Engineer: How does a small protein hold a site where exposed strand backbone, which needs hydrogen-bond partners, lies beside greasy aromatic rings? The target is an AA1-like domain-containing protein from an unclassified Monosporascus, possibly one domain of it, and the design is a 78-residue minibinder.

Target: MKFTTSLISLLLAASSAQAIPGSSVEARQERRVVHAEFYQGDCGSSRFLGEQDFVQNEGGACIDVNIPETISCTLITSNNATRSLFFFNTERCNIEGSNHFQRLPFTTGGFFLPVEAAQFR

Starting design: QTLAEALRDFLREAAPFIANAARALGPGRRQTVTISQRRLPSDDPDRPRYAFTLTIRIEDADDNDLAIYELEERVRVQ

Analyst: Every structure and binding outcome here is computed, not measured. The binder's third strand pairs with the target's backbone at His100, Gln102 and Leu104, while its first helix lies against target Phe112.

Engineer: True or false: the A24S variant would outperform the starting design in binding the target.

Analyst: False, it is predicted to underperform badly. Binder Ala24, in the first helix, rests against target Phe112. With serine the binder has no reliable placement, perhaps because a hydroxyl is costly to bury beside that ring.

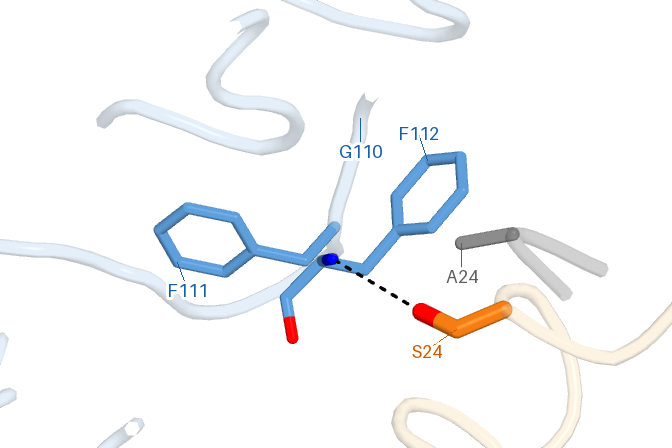
A24S near target Phe111 and Phe112, with the old side chain gray, the new one orange and target residues blue. Only one of the repeated predictions is pictured each time, with dashes for its possible hydrogen bonds; the description keeps to bonds found in a majority of the models.

Engineer: Does the A67S variant hold on more tightly?

Analyst: Seemingly not; its predicted grip loosens greatly. Binder Ala67, on the third strand, touches target Phe101, and serine leaves the docking uncertain. This spot probably prefers a nonpolar group.

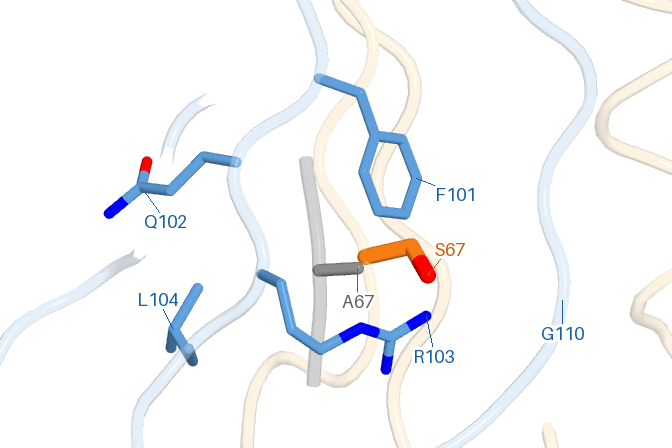
A67S, laid onto the earlier design's pose, near target Phe101 and Arg103.

Engineer: Claim: N20H makes a better binder. Agree or disagree?

Analyst: Disagree; it is expected to bind far worse. The binder's helical Asn20 leans on target Phe112. Histidine gives no dependable arrangement, and its larger ring may crowd that contact.

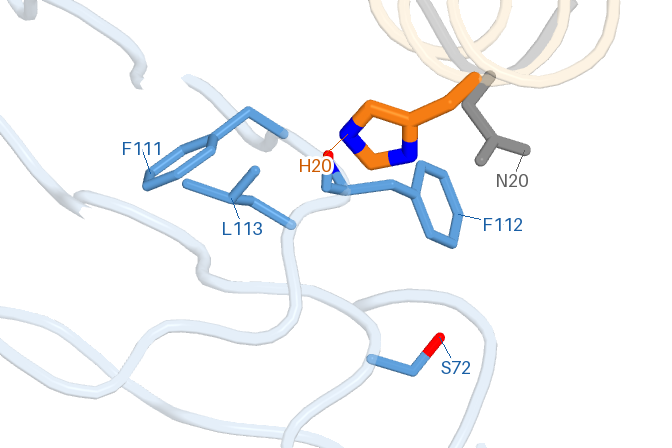
N20H, laid onto the earlier design's pose, near target Phe112 and Leu113.

Engineer: Claim: the A67L variant and the starting design bind about equally. True or false?

Analyst: False; modelled binding is far worse, with no settled complex. Leucine is nonpolar like alanine, so I infer that the space beside target Phe101 is too tight for it.

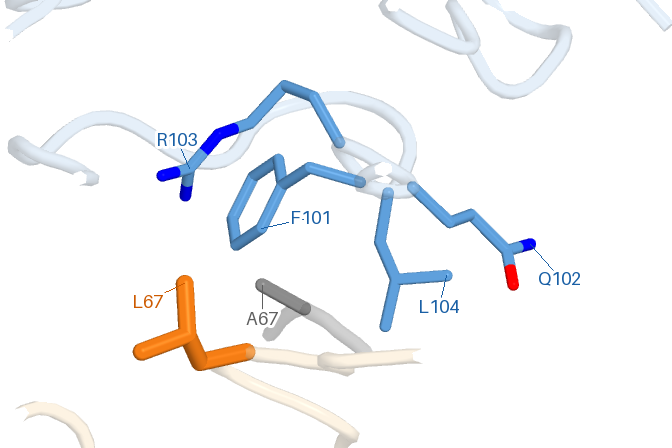
A67L with target Phe101 through Leu104.

Engineer: Is binding impaired by Y69N?

Analyst: Yes, severely, in the prediction. From the third strand, binder Tyr69 contacts target Phe101 and Phe111 and hydrogen-bonds to the Phe112 backbone. The variant cannot be placed reliably; asparagine may be too short to span that gap.

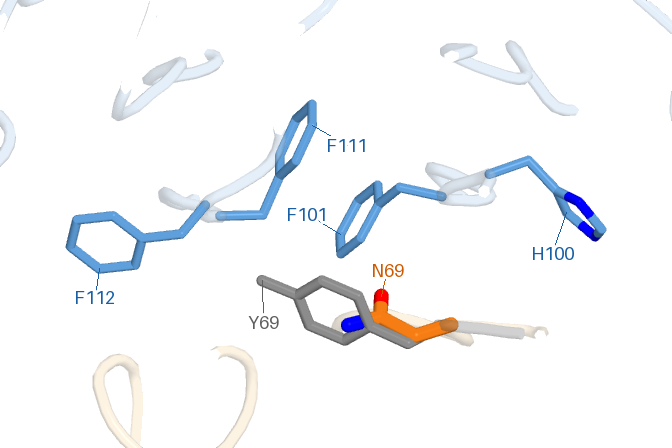
Y69N with target Phe101, Phe111 and Phe112.

Engineer: True or false: L66Y would improve on the starting design.

Analyst: False, predicted binding falls far short. Binder Leu66, on the third strand, makes backbone hydrogen bonds to target Leu104 and Thr107 and nestles against Thr107. Tyrosine leaves the complex uncertain, possibly because its bulk disturbs that pairing.

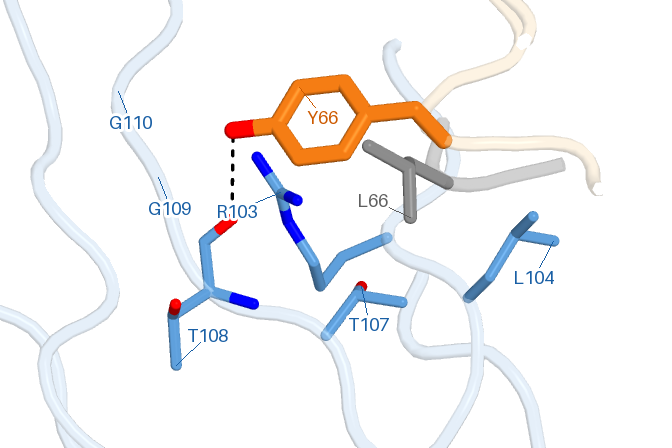
L66Y with target Leu104 and Thr107.

Engineer: Does N20I tighten the hold?

Analyst: Seemingly not; the computed hold is much looser, and no clear arrangement replaces the contact with target Phe112. Like histidine, branched isoleucine may fit poorly where compact asparagine sits.

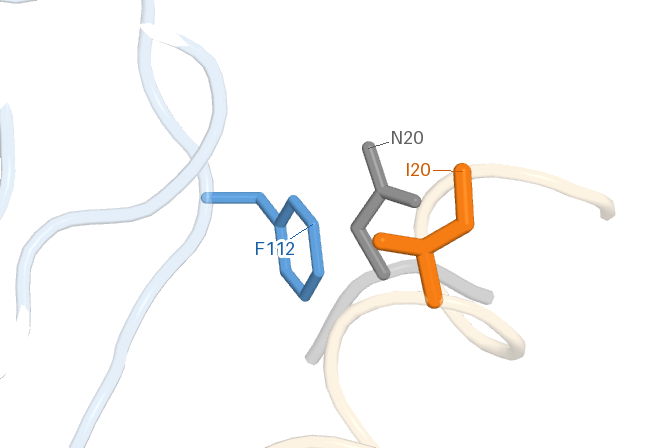
N20I beside target Phe112.

Engineer: Claim: the L66K variant is the better binder. Agree?

Analyst: Disagree; it is predicted to bind far worse, with no trustworthy docking. Lysine brings charge and flexibility where leucine meets target Thr107, which plausibly spoils a snug fit.

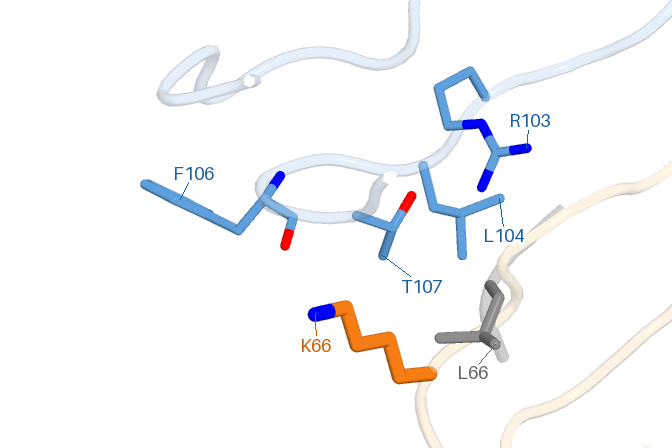
L66K, laid onto the earlier design's pose, near target Arg103, Leu104 and Thr107.

Engineer: Claim: R23N leaves binding about equal. True or false?

Analyst: False; computed binding is much worse. Binder Arg23, in the helix, forms a salt bridge with target Asp42 and lies along Phe112. Asparagine keeps no lasting target contact, presumably lacking both the reach and the charge.

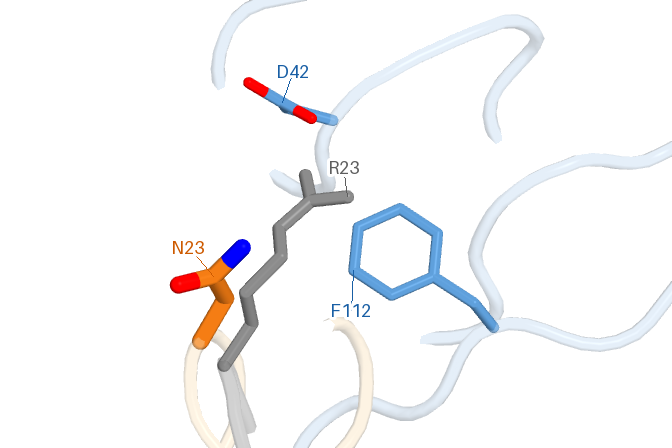
R23N with target Asp42 and Phe112.

Engineer: Does A24E impair binding?

Analyst: Yes, the predicted loss is large, and the placement becomes doubtful. Glutamate probably forces bulk and charge into the space where alanine's methyl meets target Phe112.

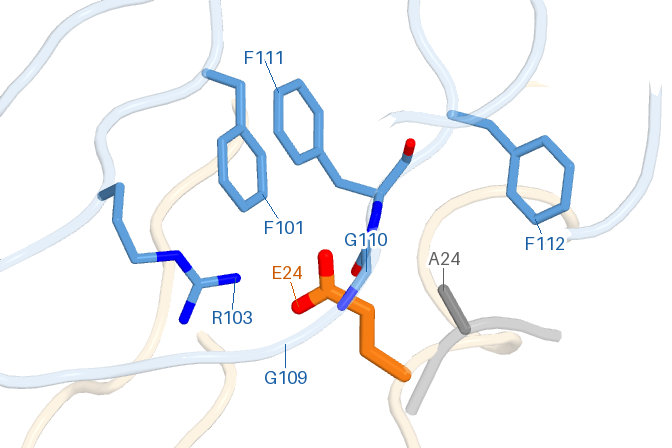
A24E, laid onto the earlier design's pose, near target Phe101, Arg103 and Phe112.

Engineer: True or false: the R23A variant would bind more strongly.

Analyst: False, it is expected to be far weaker, and it finds no convincing position. Alanine suits a helix but cannot pair with target Asp42 and offers Phe112 little surface, a likely explanation.

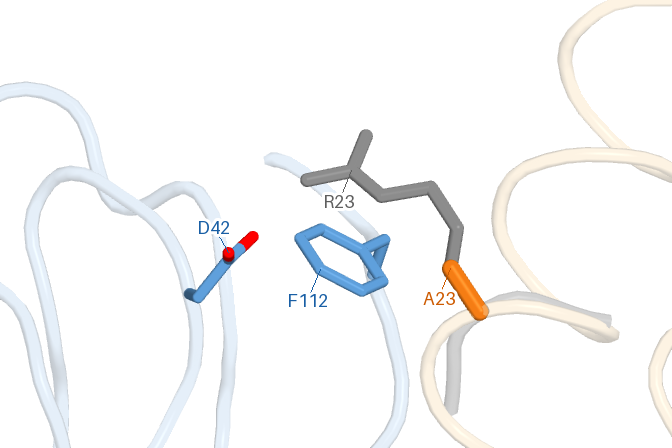
R23A with target Asp42 and Phe112.

Engineer: Does the E70L variant grip more firmly?

Analyst: Seemingly not; its modelled grip weakens sharply. Binder Glu70, on the third strand, lies against target His100 and hydrogen-bonds to it through backbone and side chain. Leucine leaves the docking unresolved and may be too greasy for this neighbor.

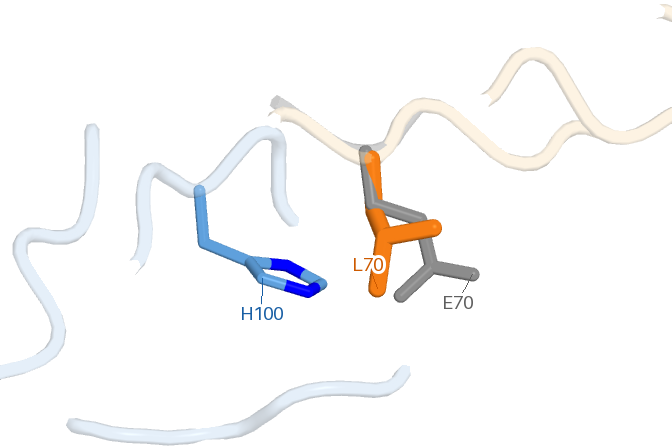
E70L, laid onto the earlier design's pose, beside target His100.

Engineer: Claim: A24H gives a better binder. Agree or disagree?

Analyst: Disagree; predicted binding is far worse, without a credible complex. Serine, glutamate and histidine together suggest that the space against target Phe112 calls for something small and nonpolar.

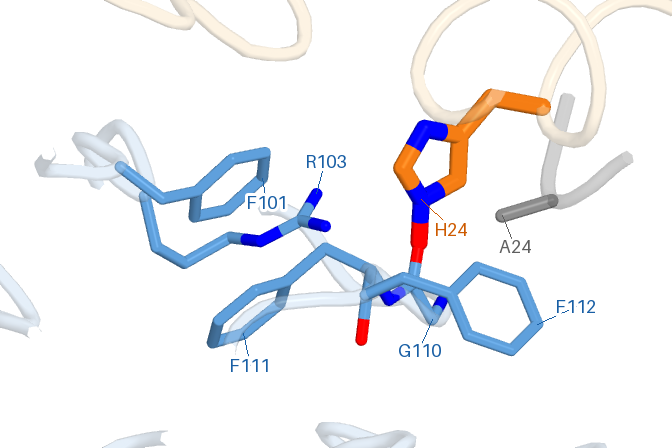
A24H with target Phe101, Phe111 and Phe112.

Engineer: Claim: P27T makes little difference to binding. True or false?

Analyst: False; the variant is computed to bind far worse, and its placement is uncertain. Binder Pro27 sits in a loop with no persistent target contact, so contacts don't explain this. Proline's rigidity may help shape the loop.

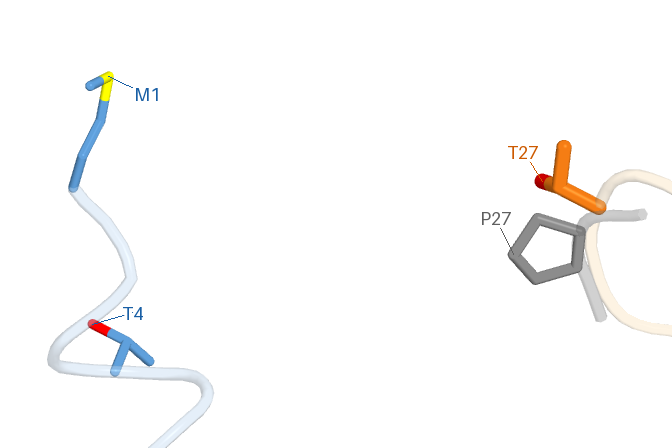
P27T with target Met1 and Thr4.

Engineer: Is binding impaired by D65L?

Analyst: Not at all; predicted binding is greatly enhanced. Binder Asp65, in the loop before the third strand, only grazes target Leu104 and Thr107, whereas leucine settles against Leu104. Trading a carboxylate for a hydrocarbon probably shields that greasy side chain from water. This replacement carries forward in the best design so far.

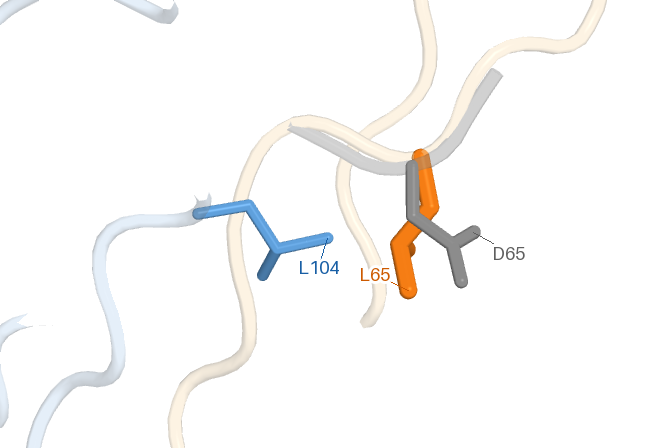
D65L beside target Leu104, with the old binder laid onto the new pose.

Engineer: True or false: adding R30I would outperform the best design so far.

Analyst: False, it is predicted to underperform. Neither residue at binder position 30, on the first strand, keeps contact with the target, so the effect seems indirect. Binder Arg29 loses its hydrogen bond to the target's Thr108 backbone. That may outweigh its escape from like-charged target Arg103 and a new bond from binder Glu72 to the target's Gly97 backbone.

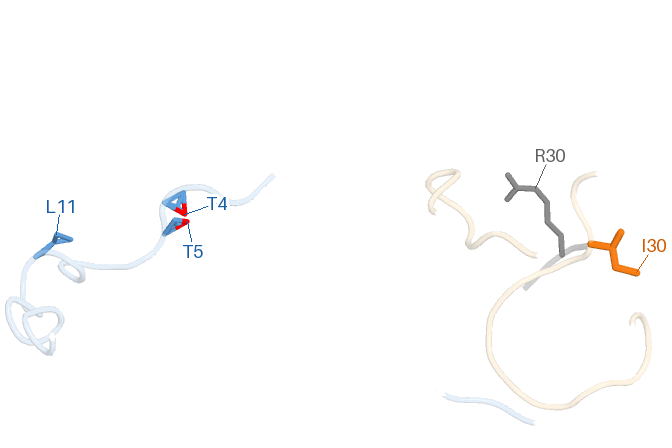
R30I with target Thr4, Thr5 and Leu11.

Engineer: Does the I68N variant hold on more tightly than the best design so far?

Analyst: Seemingly not; its predicted grip is far looser. Binder Ile68, on the third strand, presses against target Gln102. Asparagine keeps the backbone pairing but loses that packing, the binder shifts, and binder Glu70 loses its side-chain hydrogen bond to target His100. Isoleucine, a good strand former, may keep this segment aligned.

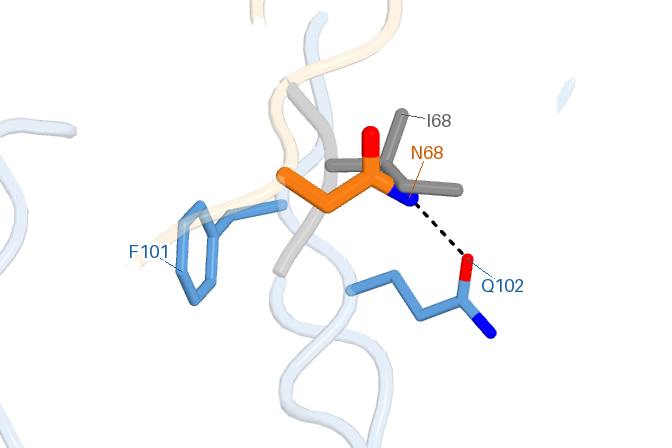
I68N with target Phe101 and Gln102.

Engineer: Claim: the E70T variant and the best design so far bind about equally. True or false?

Analyst: False; the variant is predicted to bind better. Threonine gives up the side-chain hydrogen bond to target His100 but keeps the backbone pairing and packing, while binder Glu72 now touches target Gly97 and bonds to its backbone. Compact, polar and strand-favoring, threonine may fit where leucine doesn't, though the leucine trial lacks D65L. E70T is kept alongside D65L.

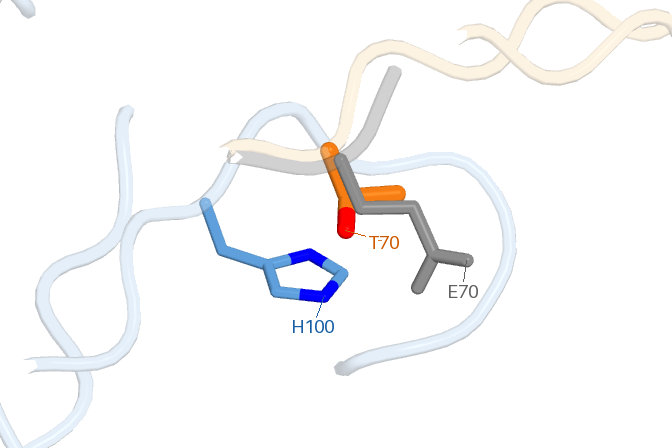
E70T beside target His100.

Engineer: Is that design's binding impaired by Y69Q?

Analyst: Not at all; modelled binding is enhanced. Glutamine drops the contact with target Phe111 but retains Phe101 and the hydrogen bond to the Phe112 backbone. Its extra methylene may supply reach that asparagine lacks, although Y69N is made on the starting design. The contacts don't explain the gain over tyrosine. Y69Q is kept.

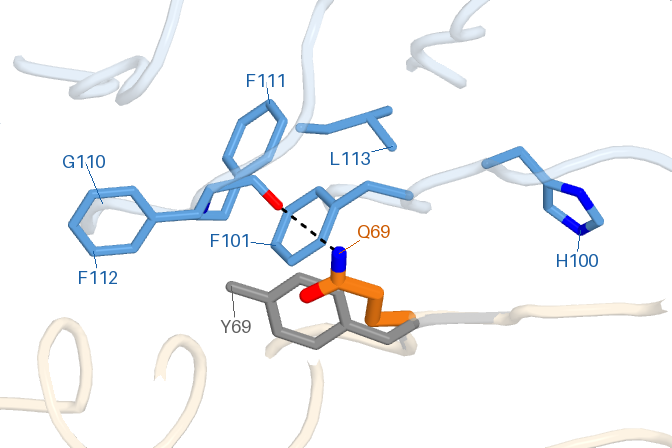
Y69Q with target Phe101, Phe111 and Phe112.

Engineer: Which design ranks highest overall?

Analyst: The one carrying D65L, Y69Q and E70T, which has a confidently modelled interface and is predicted to bind far better than the start.

Final design: QTLAEALRDFLREAAPFIANAARALGPGRRQTVTISQRRLPSDDPDRPRYAFTLTIRIEDADDNLLAIQTLEERVRVQ

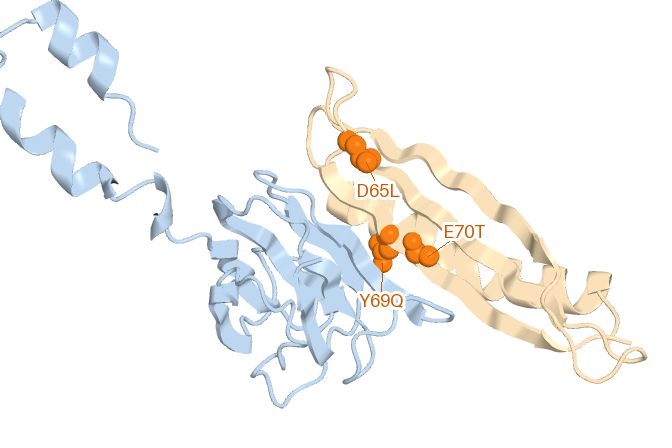
The whole final complex, target pale blue and binder pale orange, with side chains that differ from the start as orange spheres.

Engineer: What does this target want from a binder?

Analyst: The predictions favor a strand paired with the target's backbone from His100 to Leu104. Along the binder, they favor nonpolar Leu65 and Leu66 against target Leu104 and Thr107, tiny Ala67 against target Phe101, and branched Ile68 against target Gln102. Binder position 69 does best with glutamine, long enough to hydrogen-bond to the target's Phe112 backbone, and position 70 with compact, polar threonine beside target His100.

On the binder's helix, they favor Asn20, Arg23 and Ala24 around target Phe112, with the arginine's positive charge reaching target Asp42. Nearby, they favor keeping binder Pro27 and Arg30, despite their lack of steady target contacts.

They disfavor added bulk or polarity at binder positions 24 and 67, histidine or isoleucine at 20, short neutral residues at 23, aspartate at 65, tyrosine or lysine at 66, asparagine at 68 or 69, and leucine at 70.